Side-chain changes in a nanobody designed against a bacterial Hpt domain

Target, a bacterial Hpt domain-containing protein: MNDQPIFDKAGALERVEDDTELFFELIEMFFEDYDEQVTSIQSAISSSAAKELEETAHSIKSALGNIGAMKAYSLAYELEKLGREGSPNEGADLLGQLKESISLFQEEVESFRSSL

Starting nanobody: QVQLQESGGGTVQPGGSLKLSCSAAPELSYDINRMGWFRQAPGQEREFVAGILVYFRKTYYADSVKGRFTISRDNAMNAVYLQMNSVKAEDTAVYYCAAAVNFEFLRPEDGYDYWGQGTQVTVSS

Computed backbone of the complex, before any changes:
């Protein structure tokens, strides 16, 4: 889990068969929804809503895997497990780490965009 | 146990319409990354018809069905649909629903892990 990259560029490009235009379209779509998704996760944690935490973490986890944000994927998976196990109020630190990982991911993706 | 189940097949006249449905078992539906429709006529290889990226809701169509067929997914249901309009004799085939839980491909034609048993569509006068 700690060994996952911030941005698995090779894997992400392989999944879209090197179509960088498609990749960046998916990136734009992800960040259009990102703030709302984080707000939903925060709300689930604050209200101790285990099922909501599991479902919202699962959703963001799926998107993160598709775009190659593998460290964030692992953190979202841990949040999903907290919801499944009935411990949603324990998720604040993991959510903080998730947000940091996604910020770093965004920087790496922008660096990649600039190198083209 | 059945993971994907198609329904809605039948006989339809040329120019008519038909709606196919595919339901996924709840445990499979939770992990699905992509869904698609394929078809196979007798003596032919199975061919891609339509696909959808579940999270992003991005849709893809084979050239032969663009503008006539629509793939959609119901948010409240574990289901994907294929609306077939303006059908032609060449659309006669067994239609298969397919799903992938892997991240290996985001292109619509490859990498499906699960397949339904198929539903027959027959276009005849």
């Amino acid at each position: 889990m700690n060994d996952q990259p911030i941005f698995d560029k090779a894997g992400a490009l392989e999944r879209v068969e090197d179509d960088t235009e498609l990749f960046f379209e998916l990136i734009e779509m992800f960040f259009e929804d990102y703030d709302e998704q984080v707000t939903s996760i925060q709300s689930a944690i604050s209200s101790s809503a285990a099922k909501e935490l599991e479902e919202t973490a699962h959703s963001i986890k799926s998107a993160l895997g598709n775009i190659g944000a593998m460290k964030a994927y692992s953190l979202a998976y841990e949040l999903e497990k907290l919801g499944r196990e009935g411990s949603p109020n324990e998720g604040a630190d993991l959510l903080g780490q998730l947000k940091e990982s996604i910020s770093l991911f965004q920087e790496e993706v922008e660096s990649f965009r600039s190198s083209l | 146990q059945v993971q994907l189940q198609e329904s809605g097949g039948g006989t339809v006249q040329p120019g008519g319409s038909l709606k196919l449905s595919c339901s996924a078992a709840p445990e499979l539906s939770y992990d699905i990354n992509r869904m698609g429709w394929f078809r196979q006529a007798p003596g032919q290889e199975r061919e891609f018809v339509a696909g959808i990226l579940v999270y992003f809701r991005k849709t893809y169509y084979a050239d032969s069905v663009k503008g006539r067929f629509t793939i959609s997914r119901d948010n409240a249901m574990n289901a994907v649909y294929l609306q077939m309009n303006s059908v032609k004799a060449e659309d006669t085939a067994v239609y298969y629903c397919a799903a992938a839980v892997n991240f290996e491909f985001l292109r619509p034609e490859d990498g499906y892990d699960y397949w339904g048993q198929g539903t027959q569509v027959t276009v005849s006068s």

The site is mostly helical, with a hydrophobic patch (L22, L26, M29, A63) bordered by polar residues, including R15, E25, Q37, H58 and N66. The nanobody reaches it with all three CDR loops. Numbering is sequential along each chain, not an antibody scheme. All structures and binding effects here are computed, and none has been tested experimentally. Each step changes the current lead, initially the starting nanobody.

Step 1 makes Y55L and F103L. In CDR2, Y55 hydrogen-bonds to target Q37 and rests against A63; in CDR3, F103 lies against target R15, G65, N66 and Y73. Predicted affinity decreases sharply. No reliable complex emerges, possibly because two broad rings and a hydroxyl disappear at once.

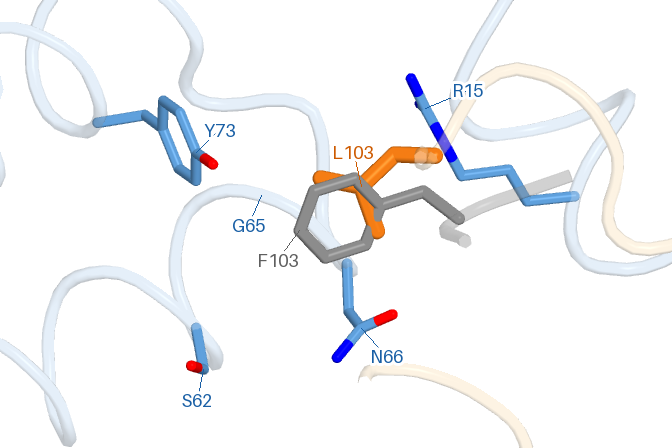
F103L is shown near R15, G65, N66 and Y73, with the old side chain gray, the new one orange and target residues blue. These views use one predicted model apiece and draw its polar contacts as dashes; the text goes by what most predictions agree on, which may be fewer bonds.

Step 2 makes F105N at a CDR3 position that only grazes target R15. Predicted affinity increases, and this becomes the current lead. N105 makes equally little contact, and nanobody R107 loses its salt bridge to target D19. Contacts do not explain the gain, though a polar amide may suit this spot better than a largely unused ring.

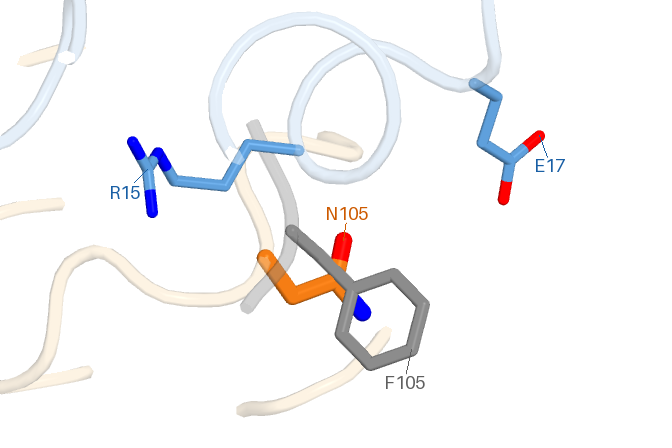
F105N is shown with target R15 and E17.

Step 3 tries N33D in CDR1, where N33 hydrogen-bonds to target N66. The result is a decrease in predicted affinity, so N33 stays. D33 scarcely reaches N66, suggesting that in this setting the charge finds no partner to offset the lost bond.

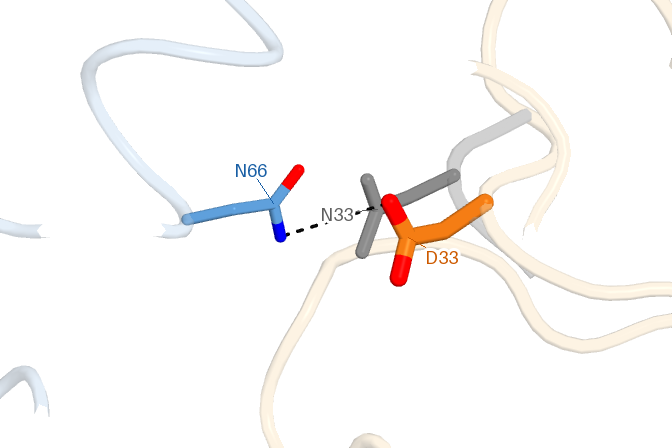
N33D is shown beside target N66.

Step 4 pairs N33D with K58R. Besides the N33 bond to N66, this affects a CDR2 lysine that lies along target L22 and forms a salt bridge with E25. Predicted affinity decreases steeply, and both are dropped. The nanobody has no dependable placement. Since N33D alone costs less, the bulkier arginine probably adds to the damage despite keeping the charge.

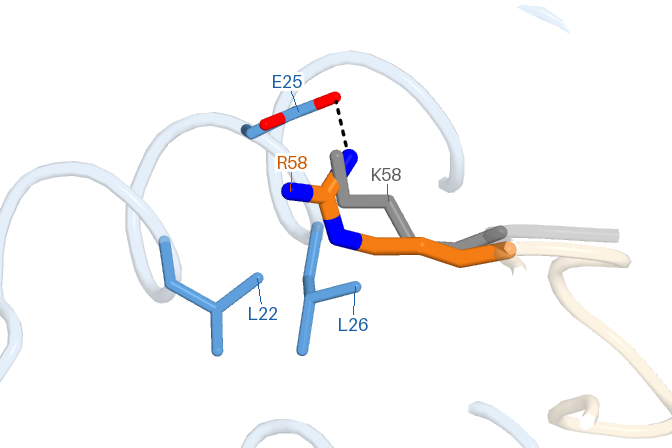
K58R is shown with target L22, E25 and L26.

Step 5 combines R34K and F103E. R34 has no consistent target contact, while F103 covers target R15, G65, N66, M70 and Y73. Predicted affinity increases, and both enter the current lead. K34 stays clear of the target, and E103 keeps the backbone hydrogen bond to R15 but sheds the ring's packing. An acid near R15 may be favorable, although no salt bridge appears and neither change is isolated.

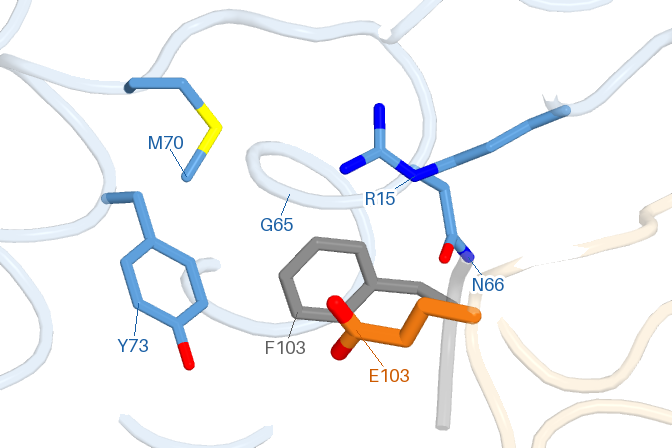
F103E is shown among target R15, G65, N66, M70 and Y73.

Step 6 introduces A100G and E103I. A100 makes no regular target contact, and E103 bonds to target R15 through its backbone. The pair decreases predicted affinity and is discarded. Contacts at both positions are unchanged, so the cause is unclear; a flexible glycine or a branched isoleucine could disturb CDR3.

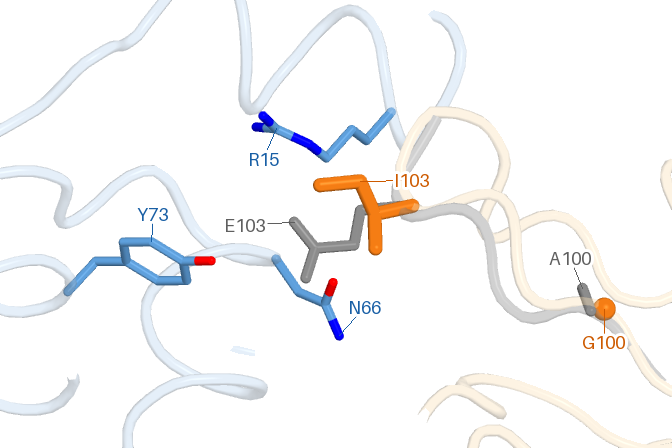
E103I and A100G are shown with target R15, N66 and Y73.

Step 7 makes Y30S and D31L in CDR1. Y30 leans on target H58 and bonds to it through its backbone, while D31 only brushes it. A large decrease in predicted affinity follows, leaving the lead as it was. S30 hardly meets H58, L31 has no steady partner, and the bonds from N33 to target N66 and E103 to target R15 vanish. Removing the ring plausibly loosens the wider interface, though D31L may contribute.

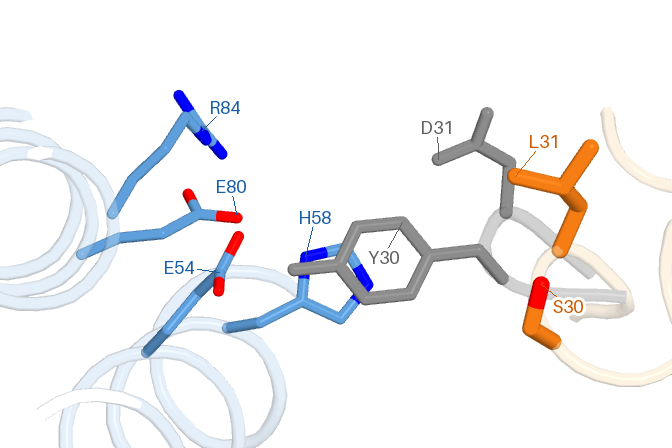
Y30S and D31L are shown near target E54, H58, E80 and R84.

Step 8 tests Y55F and L106F. Y55 now hydrogen-bonds to target H58 and sits against S59, S62 and A63. L106 shares a backbone hydrogen bond with target R15 and nestles against R15, V16 and N66. Predicted affinity decreases greatly, and neither is kept. Modeling yields no convincing complex, which could reflect the missing hydroxyl, crowding at 106, or both.

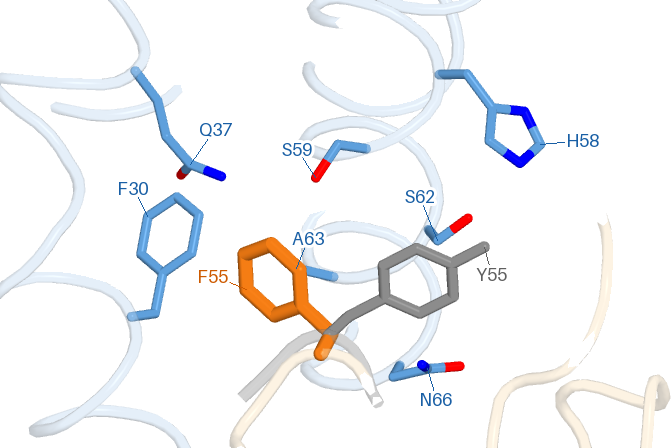
Y55F is shown with target Q37, H58, S59, S62 and A63.

Step 9 makes N33T and L53G, replacing the partner of target N66 and a CDR2 leucine that lightly touches target L26. Predicted affinity decreases by a wide margin, and the lead stands. The binding arrangement becomes uncertain. Threonine may be too short to reach N66, and glycine may leave CDR2 less supported.

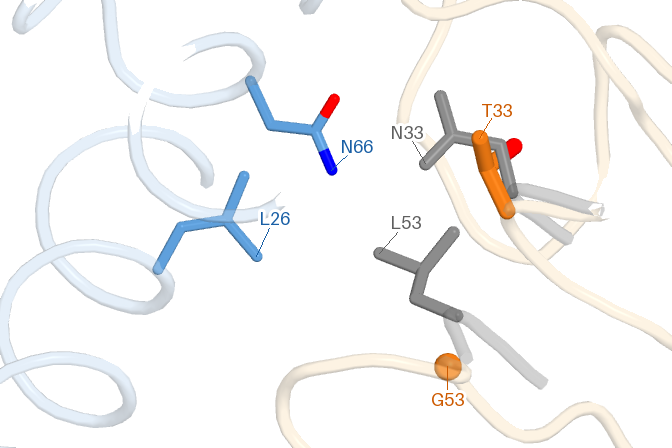
N33T and L53G are shown with target L26 and N66.

Step 10 combines F56W and E104L. F56 sits among target L26, M29, A63, N66 and I67, whereas E104 skims E14 and R15. Predicted affinity decreases, so both are set aside. W56 adds contact with F30 and a hydrogen bond to N66, and L104 remains peripheral. However, nanobody Y55 leaves target S59 and S62, and nanobody R57 loses a salt bridge to target D33. The larger ring may displace its neighbors, but its effect is not isolated.

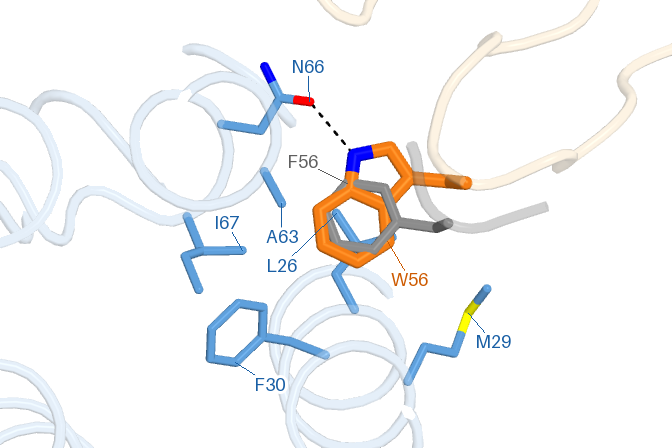
F56W is shown among target L26, M29, F30, A63, N66 and I67.

Step 11 makes E104K, reversing a charge in marginal contact with target E14 and R15. Predicted affinity is essentially unchanged, and the lead keeps E104. Lysine touches the same residues just as lightly, suggesting that charge matters little here.

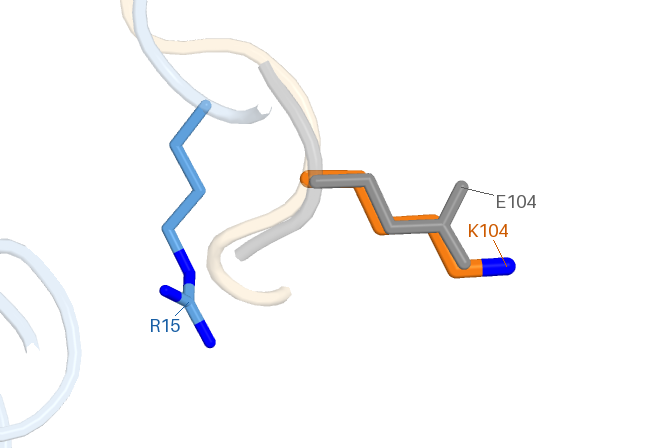
E104K is shown beside target R15.

Step 12 joins E104K, at that same marginal position, with P108S, where proline has no lasting target contact. Together they increase predicted affinity and are carried forward. K104 grazes target R15, and S108 remains off the interface. Nanobody L53 now meets target L26 and Y55 bonds to target Q37, while N33 loses its bond to N66. Because E104K alone is neutral, P108S probably matters, by itself or with K104, perhaps by letting CDR3 settle differently.

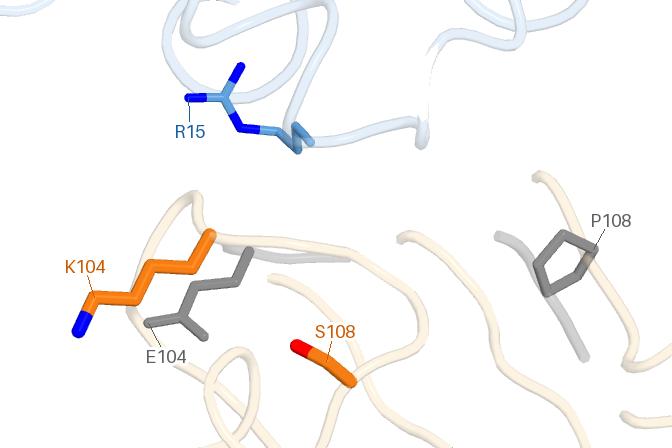
E104K and P108S are shown with target R15.

Step 13 makes E103I alone. In the current lead, E103 has its backbone bond to target R15 and lies against R15, G65 and Y73. Predicted affinity decreases sharply, and E103 is retained. The nanobody shifts: I103 contacts R15 and N66, but the hydrogen bonds from 103 and L106 to target R15, and from N105 to target E14, are lost. Branching next to the backbone may distort this loop, consistent with step 6.

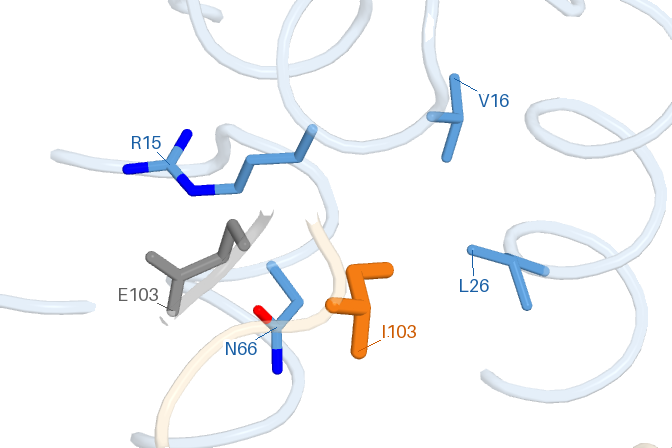
E103I is shown with target R15, V16, L26 and N66, with the old nanobody laid onto the new pose.

Step 14 tries Y30F and R107K. Y30 rests on target H58 with a backbone bond to it, and R107 lies against target E17. These conservative changes decrease predicted affinity and are not adopted. K107 still contacts E17, while F30 keeps the bond but loses the packing. The hydroxyl may help position the ring, although R107K could share responsibility.

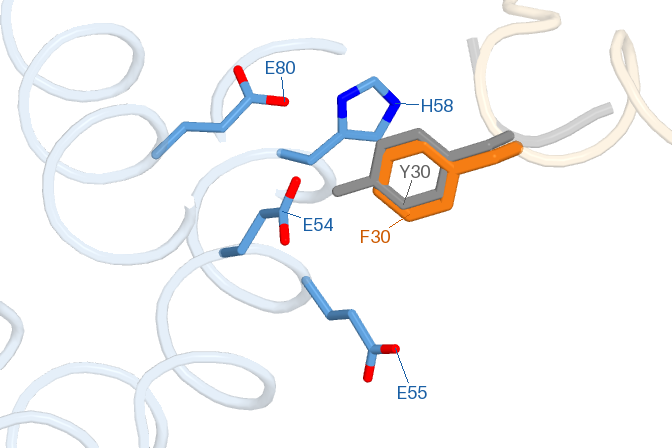
Y30F is shown with target E54, E55, H58 and E80.

Step 15 combines N33D and E103H. N33 now only brushes target S62, and E103 contacts target R15, G65 and Y73. Predicted affinity increases, giving a new lead. H103 preserves those contacts and the backbone bond. D33 forms a salt bridge with R15 and a hydrogen bond to N66, and the K104 backbone also bonds to R15, although nanobody K34 now sits near that like charge. Unlike in step 3, aspartate finds a positive partner, perhaps because its surroundings have changed; the two changes cannot be credited separately.

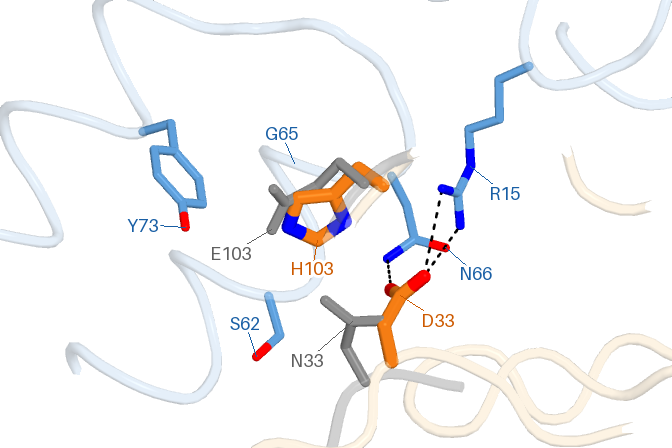
E103H and N33D are shown with target R15, S62, G65, N66 and Y73.

This design is the best overall, with a confidently modeled interface and a large increase in predicted affinity over the start. It carries N33D, R34K, F103H, E104K, F105N and P108S.

Final nanobody: QVQLQESGGGTVQPGGSLKLSCSAAPELSYDIDKMGWFRQAPGQEREFVAGILVYFRKTYYADSVKGRFTISRDNAMNAVYLQMNSVKAEDTAVYYCAAAVNHKNLRSEDGYDYWGQGTQVTVSS

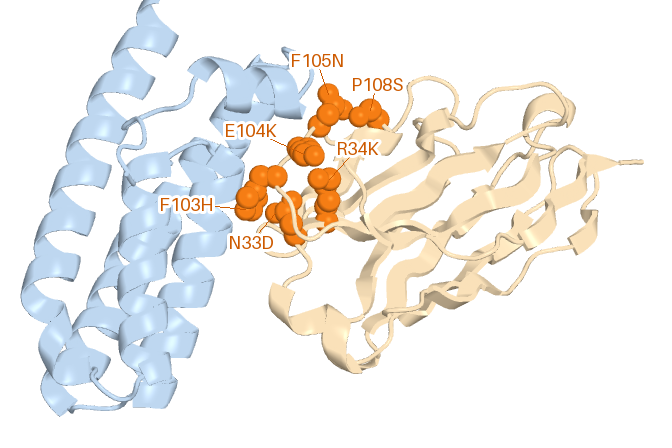
The final complex is shown with the target pale blue, the nanobody pale orange and side chains that differ from the start as orange spheres.

The predictions favor a CDR3 whose backbone grips target R15 at positions 103, 104 and 106, with histidine at 103, leucine at 106, and N105 and R107 addressing target E14 and E17. Aspartate at 33 appears useful only when it can reach R15. In CDR2, they favor F56 on the hydrophobic patch, L53 against target L26, Y55 bonding to target Q37 and K58 paired with target E25. In CDR1, they favor Y30 against target H58. They argue against isoleucine at 103 and, less directly because those changes came in pairs, against replacing either tyrosine, enlarging 56, 58 or 106, or putting glycine at 53 or 100. Positions with little target contact, such as 105 and 108, appear to suit small polar side chains.